# A minibinder on the loops and strands of a DUF1349 protein

The surface that this 85-residue minibinder covered on its target, a DUF1349 domain-containing protein, was built from strands and neighbouring loops, with aromatic and aliphatic side chains lying among charged ones. All structures and binding outcomes described here were computed, and none was measured.

Target sequence: MPNRMSWLNEPPSWSDEAGVIRVVTGLKTDFWRRTFYGYVTDNGHFYHRPVTGDFTAEVVVSAGHSALFDQAGLMLRADERTWLKTGLEVTSGAVQLSTVLTRDDSDLSVVPVPEHRDELALRLTRFGSAVCVHRAAPDGTWQLIRLGHLDLPETVDVGVMCCSPERAGLEVMFRDFQIGPPIPRANLE

Starting binder: QTGDEIYQELLAAEGPIAEALAKNADKLSYSQLLALVAKFIKEEVQNGDEQSKKNVEELAKAAKEKSEDPDRFKHRMMRIMILAQ

The binder's helix 5 supplied most of the interface, reaching from target Tyr37 and Tyr39 across Phe69 to Val110. Helix 3 met target Leu68, Ser92 and Glu166. Each variant was made from the best design so far and compared with it.

## Helix 5 and the target's aromatic and acidic residues

The first variant combined K74G and R76D. Binder Lys74 had rested against target Tyr37, while Arg76 had formed a salt bridge with target Asp30 and leaned on Phe69. Together, the replacements improved predicted binding, and both were carried forward. Gly74 only grazed Tyr37, and Asp76 kept the Phe69 contact but sat near the like-charged target Glu166, which hardly explained a gain. Binder Asp71 acquired a hydrogen bond to the backbone of target Gly38, so the helix may have settled better against that loop.

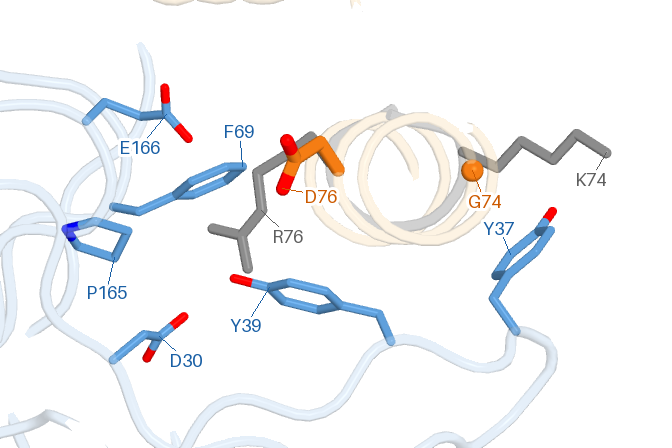
R76D and K74G near target Asp30, Tyr37, Phe69 and Glu166, with old side chains gray, new ones orange and target residues blue. Each close-up shows one of several predicted models, with close polar atoms joined by dashes; the text counts only contacts that most of the models share.

Next came H75Y with R79I. Binder His75 had hydrogen-bonded to target Trp32 and packed against it and Tyr39; Arg79 had made salt bridges with target Asp30 and Glu89. The computed consequence was a large loss, with no reliable bound arrangement. Isoleucine could not pair with acids and tyrosine may have been too bulky, but their effects were not separable.

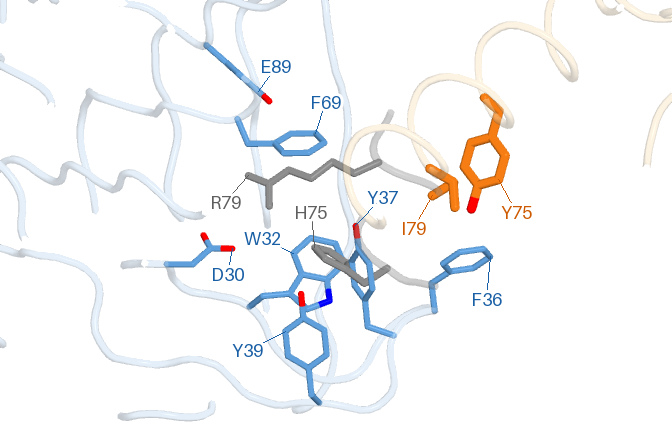
R79I and H75Y beside target Asp30, Trp32, Tyr39 and Glu89.

R72G with R79L removed the same arginine and also binder Arg72, which had lain on target Tyr39, paired with Glu166 and hydrogen-bonded to the Pro165 backbone. Predicted engagement of the target was far poorer. The binder could not be placed with confidence, plausibly because two positive charges facing target acids had gone at once.

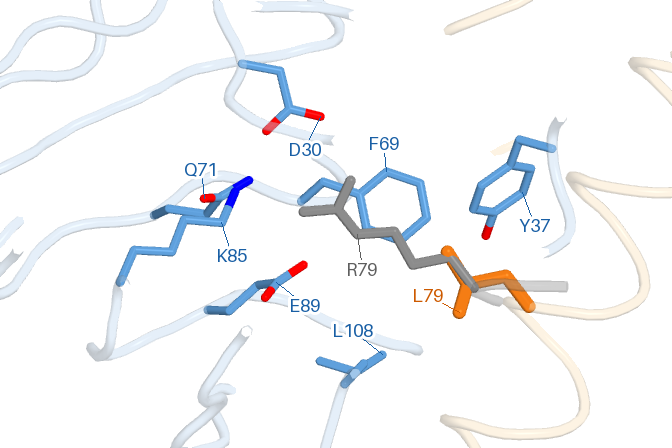
R79L among target Asp30, Phe69, Lys85 and Glu89.

G74K with H75K altered the glycine beside target Tyr37 and the histidine against target Trp32 and Tyr39. This variant was predicted to fall far behind the best design so far and yielded no trustworthy complex. Since the starting binder had accommodated Lys74, suspicion fell on exchanging the histidine ring for a flexible, charged chain.

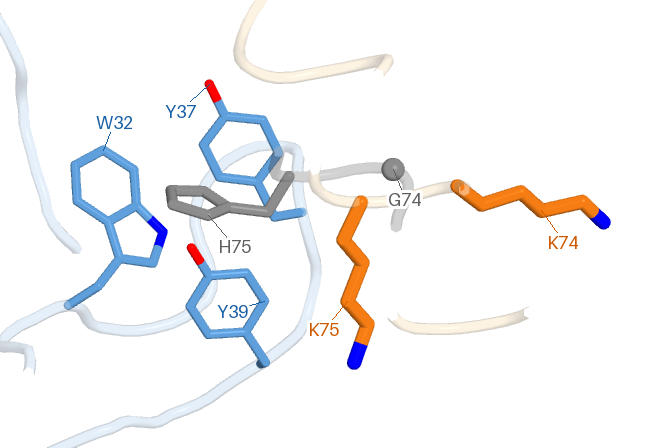
H75K and G74K with target Trp32, Tyr37 and Tyr39.

## Along the tyrosine loop

K39R and D71S were tried together. Binder Lys39, on helix 3, had only brushed target Ser92; Asp71 had lain along target Tyr37 to Tyr39, bonding to the Gly38 backbone. Predicted affinity held about steady, and the pair was not kept. Arg39 remained peripheral, while Ser71 lost Gly38 but retained both tyrosines, suggesting that the hydrogen bond was dispensable.

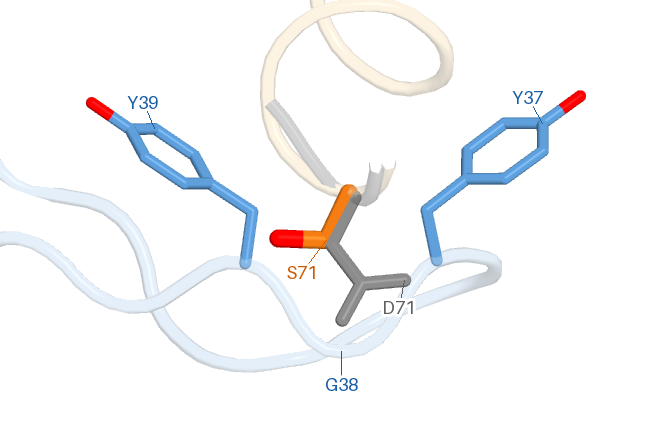
D71S against target Tyr37, Gly38 and Tyr39.

G74K returned with H75I, again changing the residues next to target Tyr37 and Trp32. The result was modelled as a much looser binder, without a dependable position on the target. Isoleucine offered a hydrophobic surface but neither a flat ring nor a side-chain hydrogen bond, a likely problem, although the lysine may have contributed.

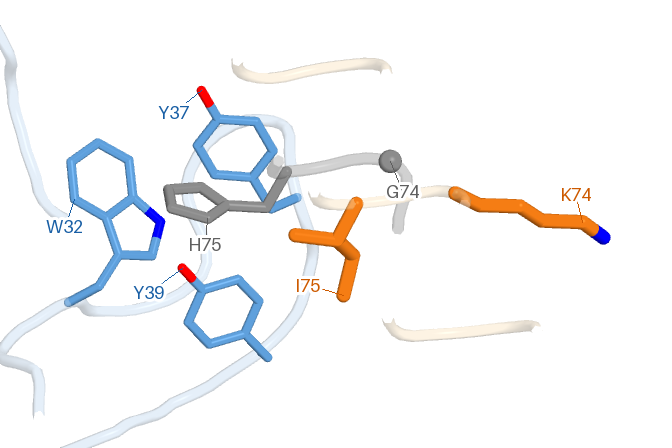
H75I and G74K near target Trp32, Tyr37 and Tyr39.

H75R alone replaced the histidine bonded to target Trp32. It was a severe setback for predicted binding, leaving no credible complex. Arginine can also donate hydrogen bonds, so its length or charge probably suited this aromatic site poorly.

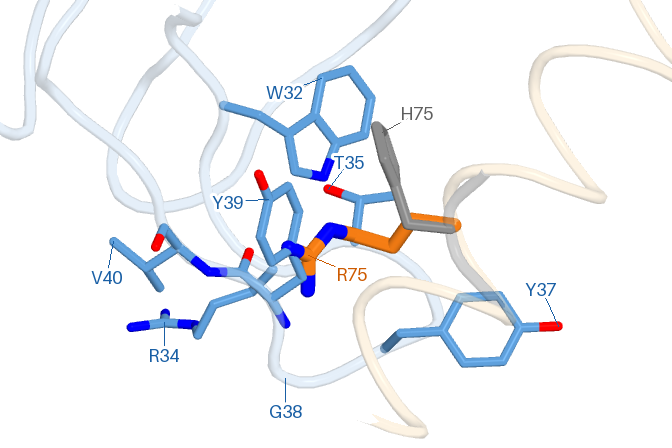
H75R, superimposed on the earlier design's pose, with target Trp32, Arg34, Tyr37 and Tyr39.

R72I with D76F changed the arginine spanning target Tyr39, Pro165 and Glu166, and the aspartate on target Phe69. Complex formation was predicted to suffer. Ile72 kept only Tyr39, while Phe76 touched Tyr39, Phe69 and Pro165. The added packing apparently did not repay the lost polar bonds, though either replacement could have been responsible.

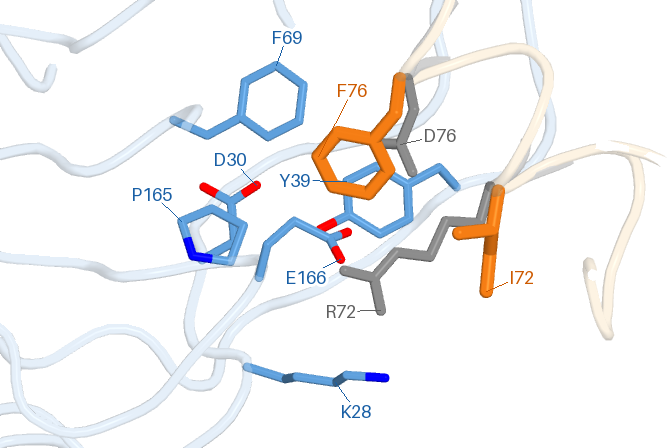
D76F and R72I beside target Tyr39, Phe69, Pro165 and Glu166.

G74V added a branched side chain where glycine had scarcely reached target Tyr37. The outcome for modelled binding was a loss. Val74 packed against Tyr37, and binder His75 switched its hydrogen bond from target Trp32 to Tyr37. The new contact may thus have disturbed a more valuable one next door.

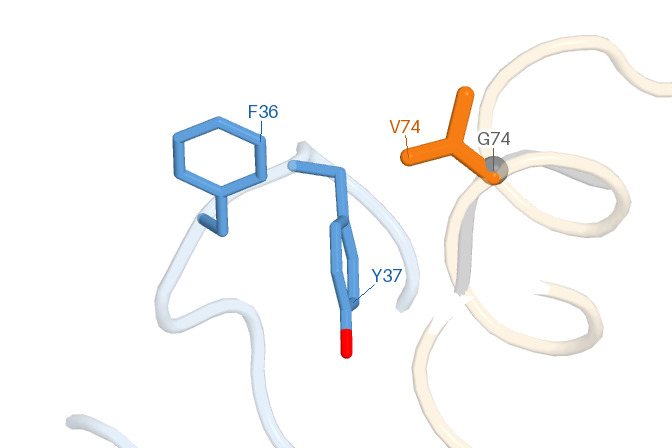
G74V with target Phe36 and Tyr37.

## Around target Glu166 and Phe69

R72N put a short, neutral amide in place of the arginine paired with target Glu166. Predicted binding regressed sharply, and no convincing placement emerged. Asparagine presumably lacked both the reach to cover target Tyr39 and the charge for the salt bridge.

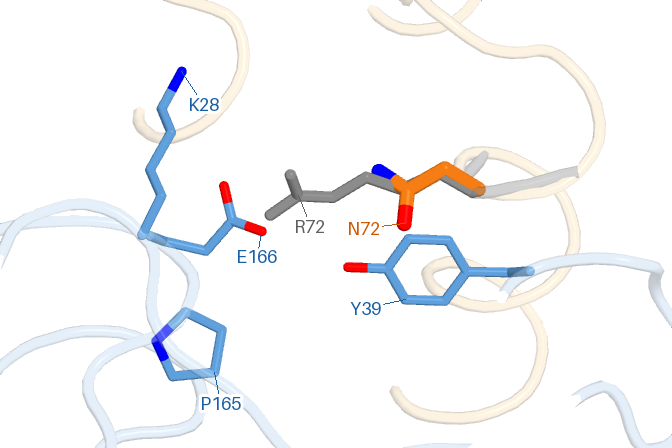
R72N, overlaid on the earlier design's pose, with target Tyr39, Pro165 and Glu166.

L83D changed a leucine near the binder's end that had nestled among target Phe69, Glu89, Thr91, Gln96 and Val110. Computed affinity fell. Asp83 still touched Thr91 and Gln96 but lost Phe69, Val110 and a backbone hydrogen bond to Gln96. Reduced hydrophobic packing and a negative charge beside Glu89 were the likely costs.

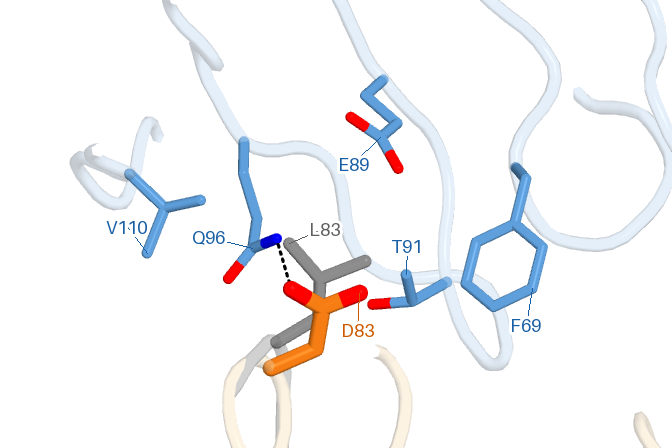
L83D among target Phe69, Glu89, Thr91, Gln96 and Val110.

I80R replaced an isoleucine seated on target Leu68 and Phe69. The variant was expected to bind far more loosely, and its position on the target was uncertain. Pressing a long, charged side chain onto that nonpolar patch was probably costly.

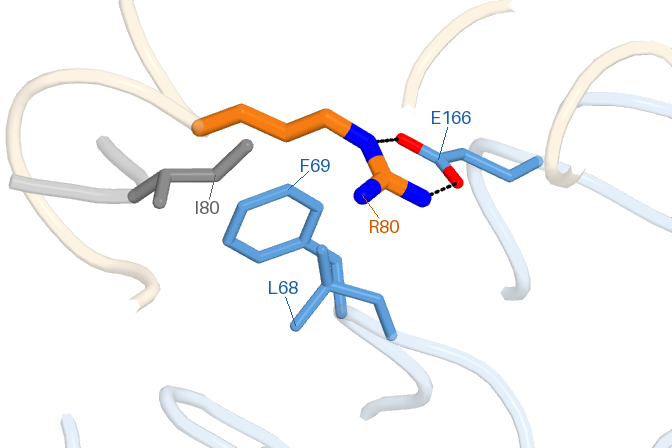
I80R near target Leu68, Phe69 and Glu166.

R72K exchanged the arginine contacting target Tyr39, Pro165 and Glu166 for lysine. It improved predicted binding and was carried forward. Lys72 preserved the Tyr39 packing and Glu166 salt bridge but dropped the hydrogen bond to Pro165. A long, positive side chain therefore seemed to be the requirement, though the contacts did not explain why lysine surpassed arginine.

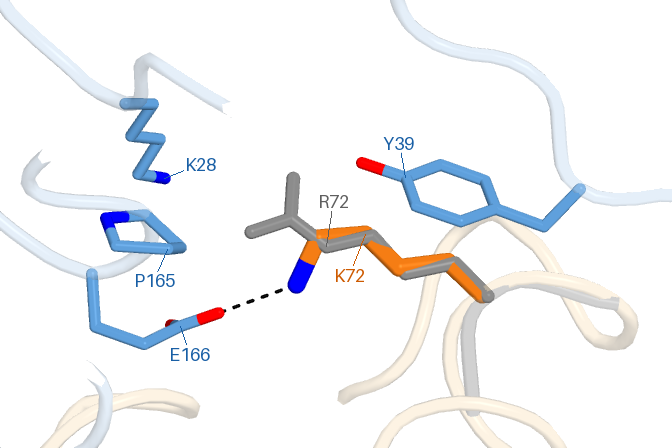
R72K beside target Tyr39, Pro165 and Glu166.

## The middle of helix 5

D76L removed the charge of the aspartate lying on target Phe69, close to Glu166. The predicted consequence was a large loss. Leu76 touched both residues, while on helix 3, Ser31 lost its packing against Glu166 and Leu34 lost target Leu68. Relieving an apparent repulsion may have come at the price of shifting that helix.

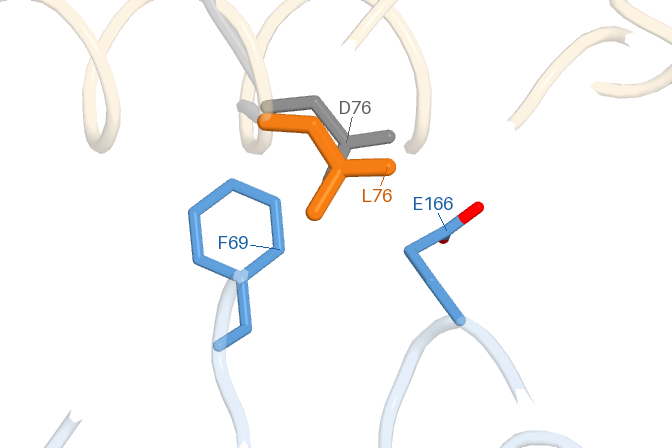
D76L with target Phe69 and Glu166.

H75S shortened the residue lying against target Trp32 and Tyr39. Modelled engagement dropped steeply. Ser75 retained only Tyr39; binder Asp71 also lost target Tyr37, and Ile82 lost target Val110. As with the other variants at this position, the inference was that histidine's compact ring and hydrogen bond were hard to imitate.

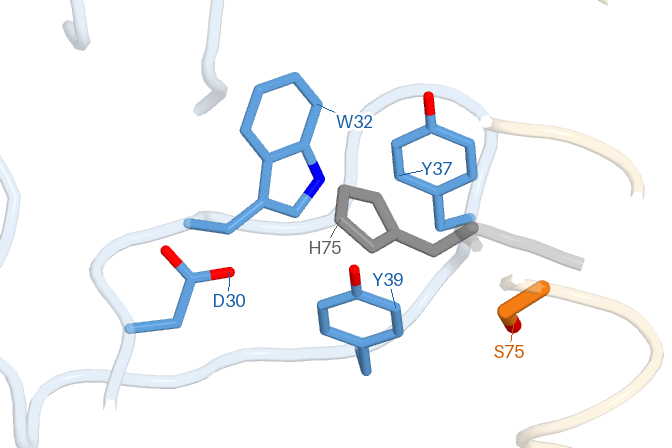
H75S near target Trp32, Tyr37 and Tyr39.

D76R restored the original arginine in place of the aspartate on target Phe69. Predicted binding fell below that of the best design so far. Arg76 formed salt bridges with target Asp30 and Glu166, but binder Lys72 lost its own bridge to Glu166, and Leu34 again left target Leu68. The two positive side chains may have competed for one partner. Bulk may also have mattered, since that Leu68 contact had vanished in the phenylalanine and leucine variants too.

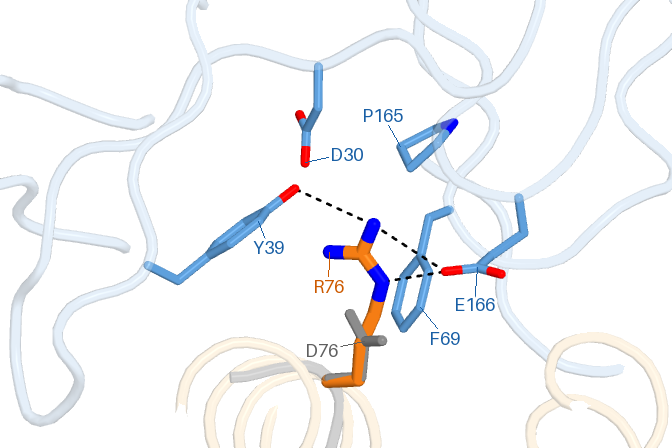
D76R among target Asp30, Tyr39, Phe69 and Glu166.

## The whole interface

The best design overall carried R72K, K74G and R76D, and was predicted to bind far better than the starting binder, with a confidently modelled interface.

Final binder: QTGDEIYQELLAAEGPIAEALAKNADKLSYSQLLALVAKFIKEEVQNGDEQSKKNVEELAKAAKEKSEDPDKFGHDMMRIMILAQ

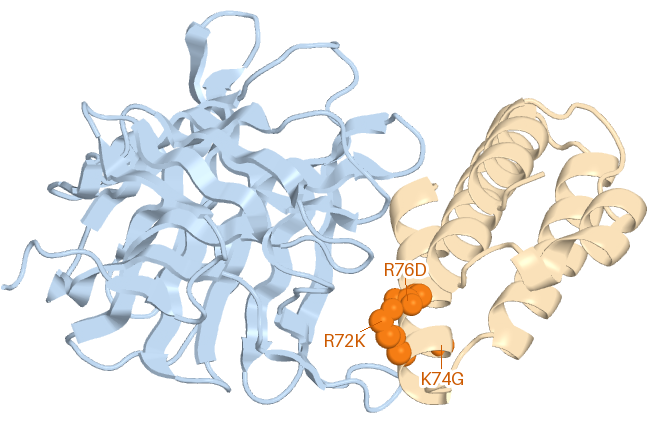
The final complex, with the target pale blue, the binder pale orange and side chains that differ from the start as orange spheres.

The predictions favored a binder with histidine at 75 against target Trp32 and Tyr39, and a long positive side chain at 72, preferably lysine, for target Glu166. They also favored hydrophobic Ile80 and Leu83 around target Phe69. Binder Arg79, bridging target Asp30 and Glu89, appeared important, although it was only ever changed alongside another residue. Binder Ser31, Leu34, Met78 and Ile82 completed the interface but went untested.

Small residues were favored between these anchors, with glycine at 74 and aspartate at 76, while positions 39 and 71 tolerated the one paired change tried. The changes to avoid, by these predictions, were replacing His75, neutralizing 72 or probably 79, putting charge at 80 or 83, and adding bulk at 74 or 76, even where it brought new contacts.